Engineer: The target is a YCII-related domain-containing protein.

Target sequence: MQFLLLVYLDATLLDTLPDGEADSMMRHCFANADVMHQQGQLLQAQQLEPATTARSVRVRSGAVRVSDGPFAETKEVLGGFNLIEAADMDEALRIAATFPWAATGCIEVRPVRDMHAVRRQVGAPAGDLSVQRHNVSVTSPNASGNVDAA

Starting minibinder: SEEENLSEDDKKFLEELVKLFEERFEELREELENGDISIEEFAIRFLRFGFGLLDKIKENNPISNDLYQAIFSQIMKFLGRVRDLYEEYQAQ

Predicted complex (target, then binder):
Amino acid sequence: MQFLLLVYLDATLLDTLPDGEADSMMRHCFANADVMHQQGQLLQAQQLEPATTARSVRVRSGAVRVSDGPFAETKEVLGGFNLIEAADMDEALRIAATFPWAATGCIEVRPVRDMHAVRRQVGAPAGDLSVQRHNVSVTSPNASGNVDAA
Amino acid sequence: SEEENLSEDDKKFLEELVKLFEERFEELREELENGDISIEEFAIRFLRFGFGLLDKIKENNPISNDLYQAIFSQIMKFLGRVRDLYEEYQAQ
Repeated sequence: MQFLLLVYLDATLLDTLPDGEADSMMRHCFANADVMHQQGQLLQAQQLEPATTARSVRVRSGAVRVSDGPFAETKEVLGGFNLIEAADMDEALRIAATFPWAATGCIEVRPVRDMHAVRRQVGAPAGDLSVQRHNVSVTSPNASGNVDAA
Repeated sequence: SEEENLSEDDKKFLEELVKLFEERFEELREELENGDISIEEFAIRFLRFGFGLLDKIKENNPISNDLYQAIFSQIMKFLGRVRDLYEEYQAQ
């Protein structure tokens, strides 16, 4: 089964870390992610640019409306995601708990729907928009978000 | 889970490491309570200890991926406890 790990960051404590400690934490996070990828557990991992680069788009009464910033201002801000393979939710939760972001923020674990089944139910042609053609992308930390998603 | 795949020797080694982490955590907690260090310095010192020890273990011995992941997971559990203290310290 596939699960999406949505990484929400609270940078309050992590922003206090000196660059040396932050870099060391990220090196261990990448080492752990590489092992998970080699074992087939981690399919994709991406960090997002800072929330200040985000824009939101809505269409209301026929008008396109664009606003700056993230969808909502929250203490824990979406910083990245991981796509994992796990047998069940219990295993997915155990995997999520190994990321530092679970300790310093929040990881929302969501099962990915079986899109082949959804297509069959609605009479859509068989297709797969979730094809993994490349291995897990290893993202570089940014200065202000160097402890974002692994 | 990572512990389910560990040999008996690795389980014992992990248990000894957790004792060392707990001892270091309590040492730092006492320094924090005495006002000798800040909560930020607590976090820095604990992470140095945890990841420094993991690096030293890797340099001195081949370890399985399962043991590496188990040690990493334990460091993260302690980081969660540090975060809990940080939130208490920032609360009024």

All structures and binding effects here are computed predictions, not measurements.

What does changing the binder's serine 73 to alanine do?

Analyst: It is predicted to boost binding. Ser73 has no lasting contact with the target, whereas alanine grazes the target's Thr98, and the binder's Leu79 now reaches target Pro100. A small nonpolar group that favors helices may help helix 3 settle. This variant becomes the incumbent.

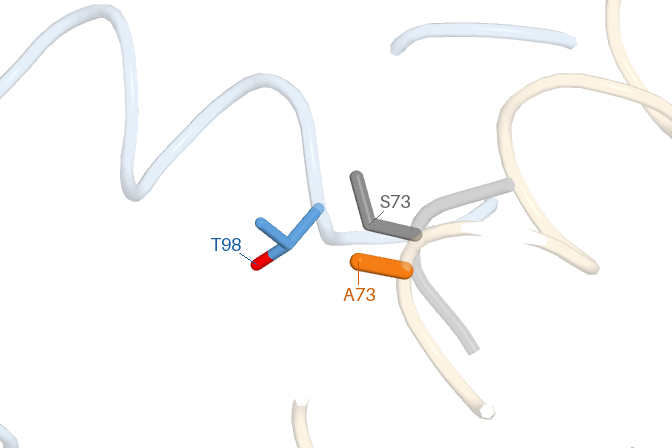
Serine 73 to alanine beside target Thr98, with the old side chain gray, the new one orange and target residues blue. Here and below, any dashes link polar atoms that lie close in one sampled model; a bond that most other predictions lack is treated as absent in the text.

Engineer: How about phenylalanine 51 to tyrosine with leucine 79 to isoleucine?

Analyst: Predicted binding is sharply reduced, and no reliable docking emerges. In the incumbent, Phe51 rests against the target's Met25 and His28, and Leu79 against its Pro100, Ala103 and Thr104. The added hydroxyl or the altered branching could disturb that fit. Both changes are dropped.

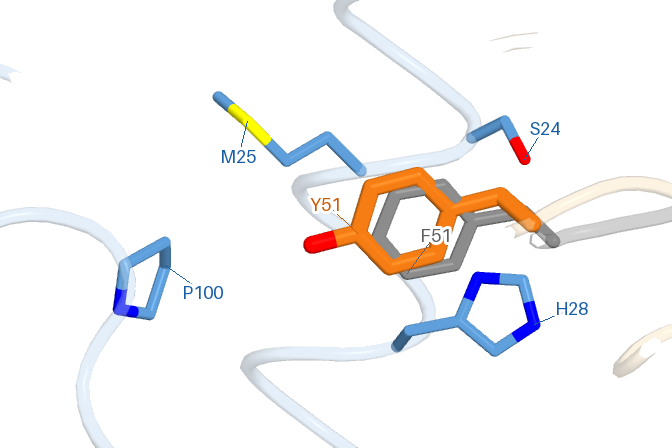
Phenylalanine 51 to tyrosine near target Met25 and His28.

Engineer: And aspartate 55 to glutamate, methionine 76 to tyrosine and tyrosine 86 to tryptophan?

Analyst: The modelled interface deteriorates badly, leaving the binder's placement uncertain. Asp55 normally hydrogen-bonds to target His28, Met76 meets target Thr98 and Pro100, and Tyr86 covers target Thr12, Leu13 and Thr16. All three replacements are larger, so crowding is plausible. The incumbent stays.

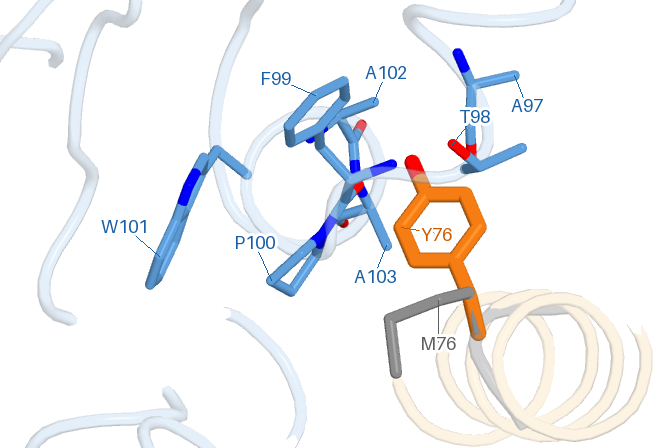
Methionine 76 to tyrosine, overlaid on the earlier pose, near target Thr98 and Pro100.

Engineer: What about glutamine 69 to lysine with methionine 76 to valine?

Analyst: This pair is predicted to boost binding greatly. Lys69 keeps the contact with target Val35 and adds hydrogen bonds to target Gln39 and Gln41, whose amide oxygens suit its amino group. Val76 touches target Phe99 as well as Thr98 and Pro100, suggesting that a compact side chain nests well there. The credit cannot be divided, and both changes carry forward.

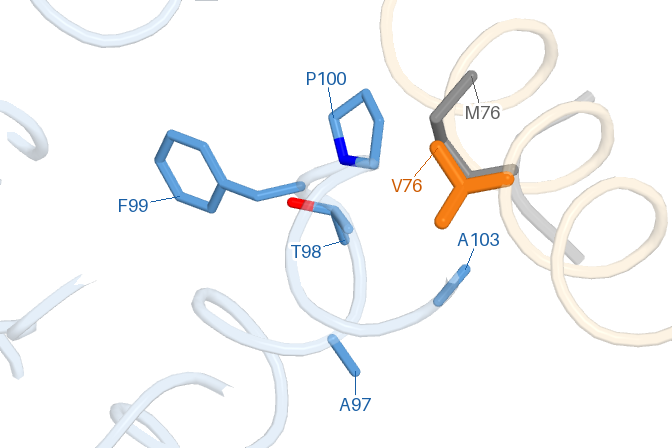
Methionine 76 to valine against target Thr98, Phe99 and Pro100.

Engineer: What happens with lysine 69 to phenylalanine?

Analyst: Predicted binding is much reduced. The ring finds the target's Asn32, Met36 and Thr98 but cannot replace lysine's hydrogen bonds, and the binder's Asp66 also loses its bond to target Gln39. That polar network seems worth more than the new packing, so Lys69 stays.

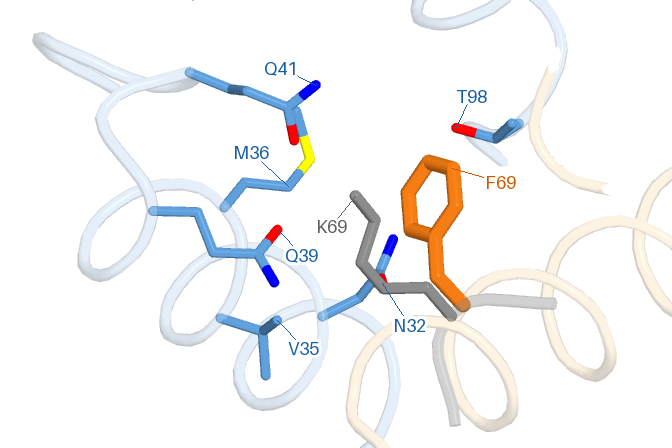
Lysine 69 to phenylalanine among target Asn32, Met36, Gln39 and Gln41.

Engineer: Take serine 1 to phenylalanine, leucine 47 to histidine and phenylalanine 72 to lysine.

Analyst: Together they are predicted to impair binding severely, and no trustworthy complex forms. Ser1 has no regular partner, but Leu47 lies against target Leu17, and Phe72 spans target His28, Cys29, Asn32 and Pro100. Putting polar or charged groups into those packed sites is the likely cost. None is kept.

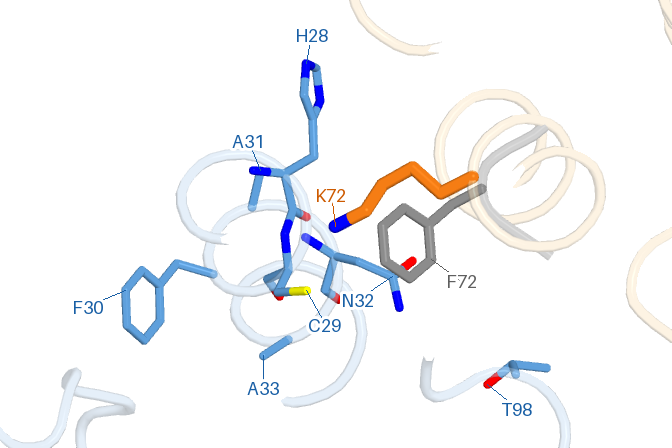
Phenylalanine 72 to lysine, overlaid on the earlier pose, near target His28, Cys29 and Asn32.

Engineer: What of arginine 48 to histidine, asparagine 65 to methionine and glycine 80 to isoleucine?

Analyst: The modelled interface deteriorates greatly, with no dependable arrangement to inspect. Histidine is a poor substitute in Arg48's salt bridge with target Glu21. Asn65 touches target Val35, and Gly80 skims target Ala103, where added bulk may not fit. Any of the three could be responsible, and the incumbent stands.

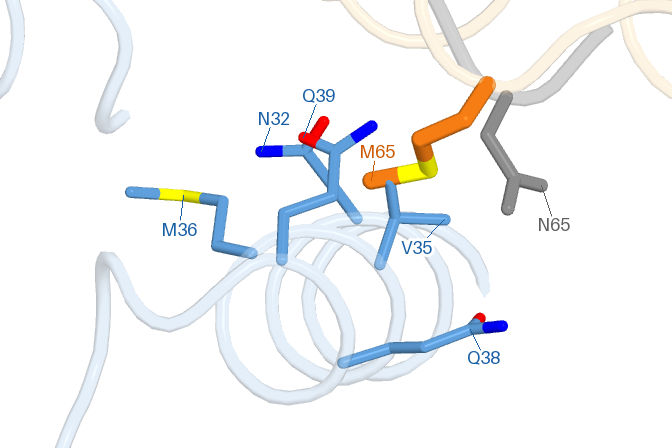
Asparagine 65 to methionine, overlaid on the earlier pose, near target Val35.

Engineer: And phenylalanine 51 to tyrosine, glycine 80 to glutamine and glutamate 87 to arginine?

Analyst: These are predicted to diminish binding strongly, so they are discarded. Tyr51 keeps the contacts with target Met25 and His28, and Gln80 leans on target Ala103. Arg87 forms salt bridges with target Asp10 and Glu76, but faces the positive charge of target Lys75, formerly Glu87's partner. The contacts look reasonable and do not explain so large a loss.

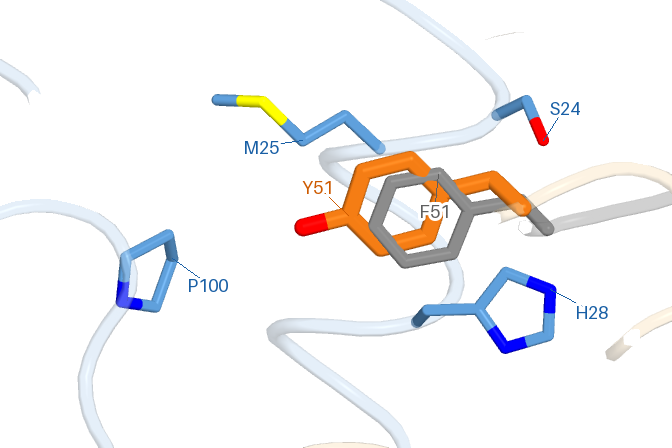
Phenylalanine 51 to tyrosine beside target Ser24, Met25 and His28.

Engineer: How do phenylalanine 51 to leucine, asparagine 65 to tryptophan and valine 76 to leucine fare?

Analyst: Predicted binding is heavily reduced, and the binder finds no convincing position. The variant removes the ring beside target Met25 and His28 while adding bulk near target Val35 and Pro100. Their separate effects are unresolved, and the incumbent remains.

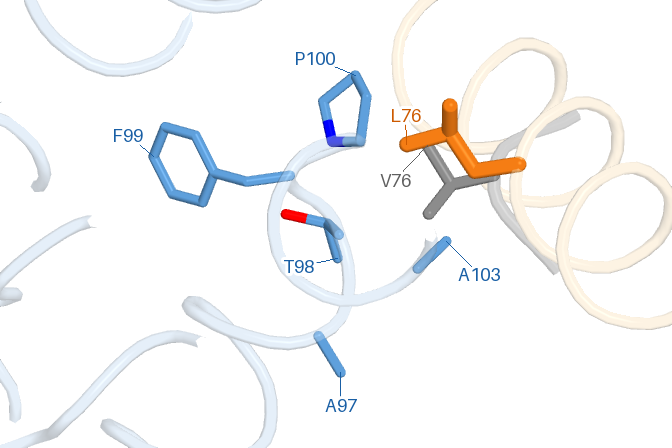
Valine 76 to leucine, overlaid on the earlier pose, near target Thr98, Phe99 and Pro100.

Engineer: What about glutamate 16 to alanine with lysine 69 to glutamine?

Analyst: The pair is predicted to diminish binding and is set aside. Binder position 16 stays off the interface either way. Gln69 still touches target Val35, but the hydrogen bonds to target Gln39 and Gln41 vanish, including the one from binder Asp66. That again points to lysine's value, though Ala16 could contribute to the loss.

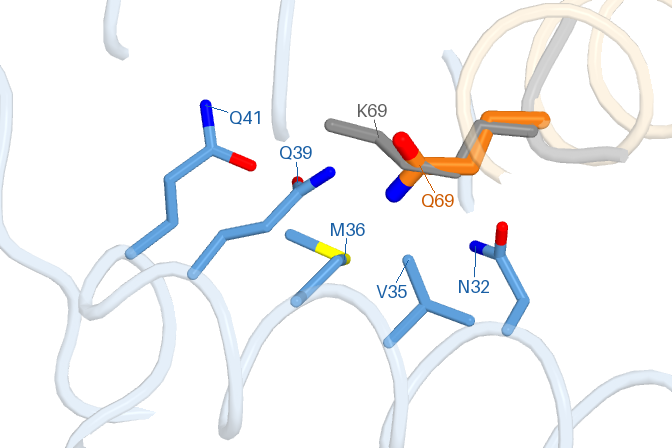
Lysine 69 to glutamine near target Val35, Gln39 and Gln41.

Engineer: Does glutamate 2 to arginine matter?

Analyst: Predicted binding is essentially unchanged. Glu2, in the binder's opening loop, only brushes target Thr98, and arginine finds no consistent partner. Charge seems unimportant here, and the incumbent keeps Glu2.

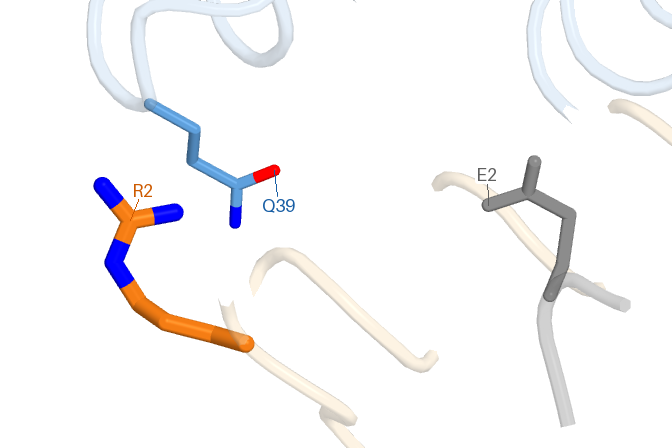
Glutamate 2 to arginine, with the old binder overlaid on the new pose and target Gln39 drawn.

Engineer: And glycine 80 to phenylalanine?

Analyst: It is predicted to impair binding. The ring reaches target Ala97, Ala102 and Ala103, but binder Leu79 loses target Thr104, and binder Arg83 gives up its salt bridge with target Asp10 while gaining a hydrogen bond to Ala103's backbone. The bulk appears to displace useful neighbors, so glycine stays.

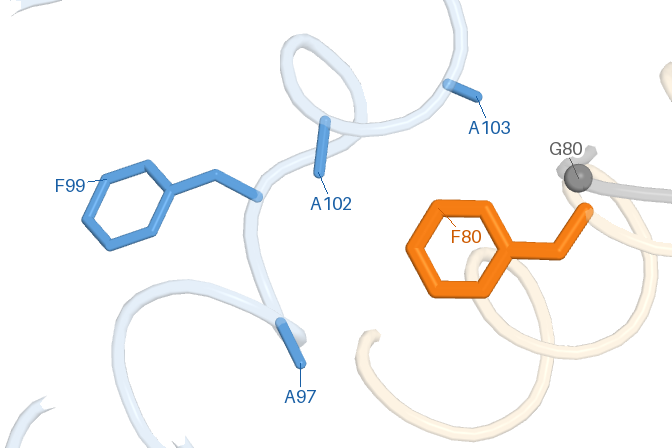
Glycine 80 to phenylalanine near target Ala97, Ala102 and Ala103.

Engineer: Consider aspartate 66 to asparagine, phenylalanine 72 to tyrosine and glycine 80 to tryptophan.

Analyst: The modelled interface deteriorates markedly. Asn66 and Tyr72 keep their predecessors' partners, and Trp80 meets target Ala97. However, the binder's Ala73, Val76 and Leu79 lose the target's Thr98, Phe99 and Thr104, respectively. Tryptophan may wedge the surfaces apart, although the new hydroxyl at 72 could also cost something. Nothing carries forward.

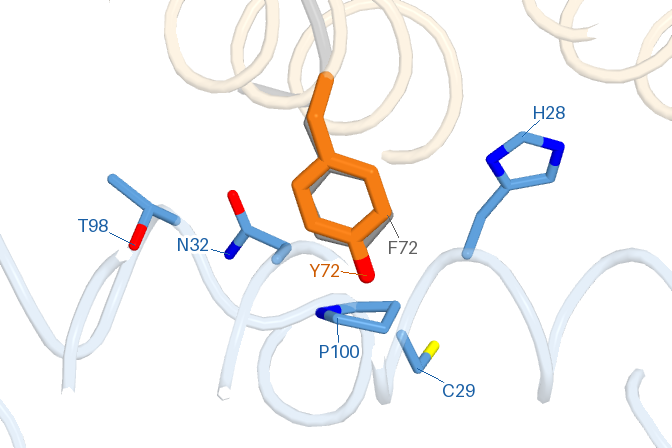
Phenylalanine 72 to tyrosine among target His28, Cys29, Asn32 and Pro100.

Engineer: What does valine 76 to leucine do by itself?

Analyst: Even alone, it is predicted to diminish binding greatly. Leucine touches the same target residues, Thr98, Phe99 and Pro100, but binder Ala73 loses Thr98 and binder Leu79 loses Pro100. The longer side chain probably holds its neighbors off the surface. Valine remains.

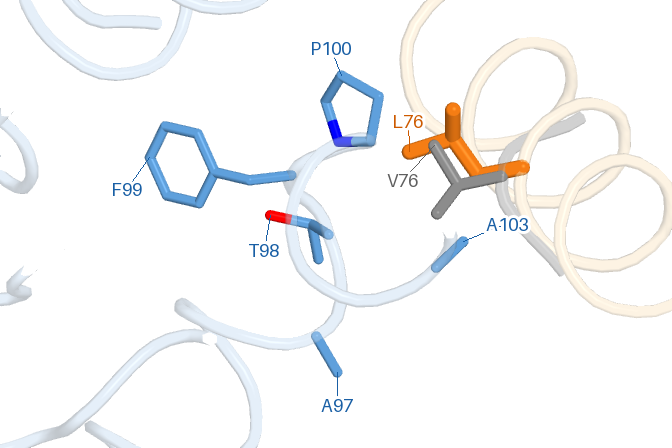
Valine 76 to leucine against target Thr98, Phe99 and Pro100.

Engineer: How about arginine 48 to methionine, leucine 79 to alanine and tyrosine 86 to methionine?

Analyst: Predicted binding is greatly reduced. Met48 touches target Leu17 and Glu21 but cannot form the salt bridge. Ala79 retains only a glancing contact with target Ala103, and Met86 leaves the patch around target Leu13. The binder settles into a different position, plausibly because several anchors weaken at once. The incumbent holds.

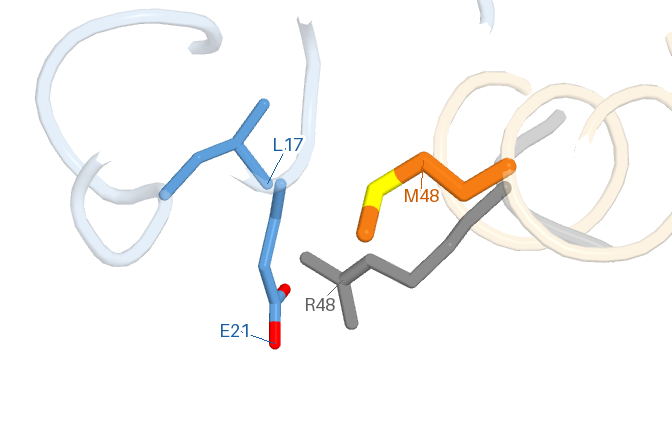
Arginine 48 to methionine near target Leu17 and Glu21, with the old binder overlaid on the new pose.

Engineer: And leucine 54 to lysine?

Analyst: This change is predicted to impair binding drastically, with no credible bound structure. Leu54 sits against target His28, which the binder's Phe51 and Phe72 also surround. A charge is probably hard to accommodate in that cluster, so leucine is retained.

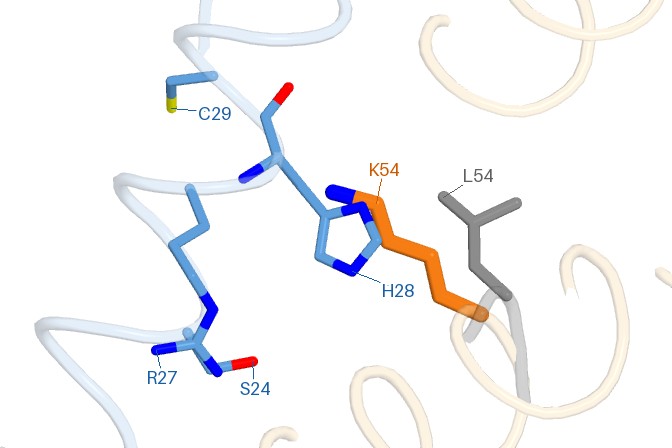
Leucine 54 to lysine, overlaid on the earlier pose, beside target His28.

Engineer: What about glutamate 8 to proline, valine 82 to isoleucine and arginine 83 to lysine?

Analyst: Predicted binding is improved. Position 8 stays clear of the target, and Ile82, like valine, just grazes target Leu13. Lys83 keeps the salt bridge with target Asp10 and the contact with Thr104, though not the hydrogen bond to its backbone. It also gains target Leu13 and no longer sits close to the positive target Lys75. That may help, but no change is isolated, and all three join the incumbent.

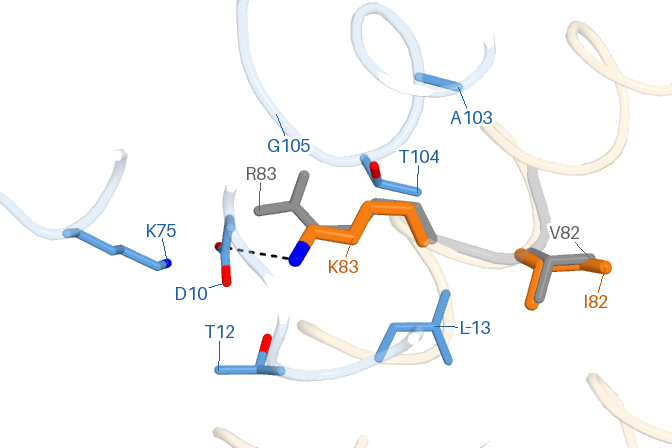
Arginine 83 to lysine and valine 82 to isoleucine near target Asp10, Leu13, Lys75 and Thr104.

Engineer: What does aspartate 66 to asparagine do alone?

Analyst: Predicted binding is about level. Either side chain hydrogen-bonds to target Gln39, so the charge seems dispensable. Asp66 stays.

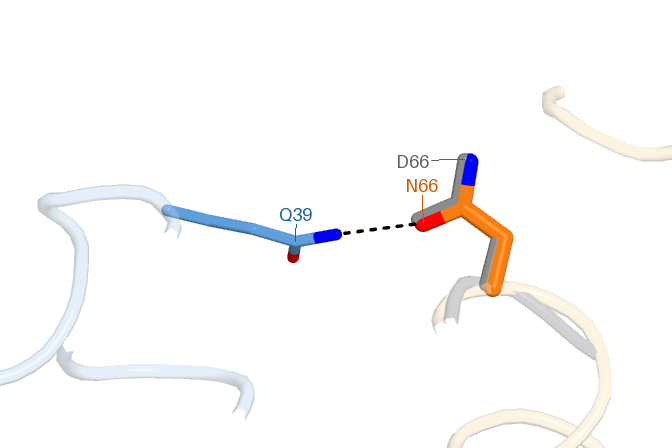
Aspartate 66 to asparagine beside target Gln39.

Engineer: Which design comes out best?

Analyst: The incumbent, which differs from the start by Pro8, Lys69, Ala73, Val76, Ile82 and Lys83. Its predicted binding is greatly improved, and its modelled interface is confident.

Final sequence: SEEENLSPDDKKFLEELVKLFEERFEELREELENGDISIEEFAIRFLRFGFGLLDKIKENNPISNDLYKAIFAQIVKFLGRIKDLYEEYQAQ

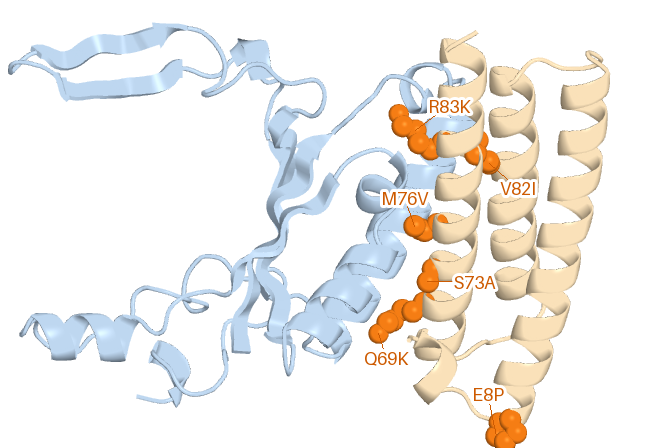
The final complex, with the target pale blue, the binder pale orange and side chains that differ from the start as orange spheres.

Engineer: What does this target want from a binder?

Analyst: The predictions favor a closely fitted nonpolar center on binder helices 2 and 3. Phe51, Leu54 and Phe72 surround target His28, while Asp55 and Tyr68 hydrogen-bond to it. Along the target's stretch from Thr98 to Thr104, they favor compact Ala73 and Val76, with Leu79 alongside and glycine at 80.

Around that center, they favor lysine at 69 for target Gln39 and Gln41, and a hydrogen-bonding residue at 66. The best design also pairs Arg48 with target Glu21 and Lys83 with target Asp10, and sets Leu47 and Tyr86 against target Leu17 and Leu13, though these positions change only in combinations.

The predictions argue against a charge at 54, a ring at 69 or 80, and even the small step from valine to leucine at 76. Extra contacts from a larger side chain tend not to pay when its neighbors lose theirs.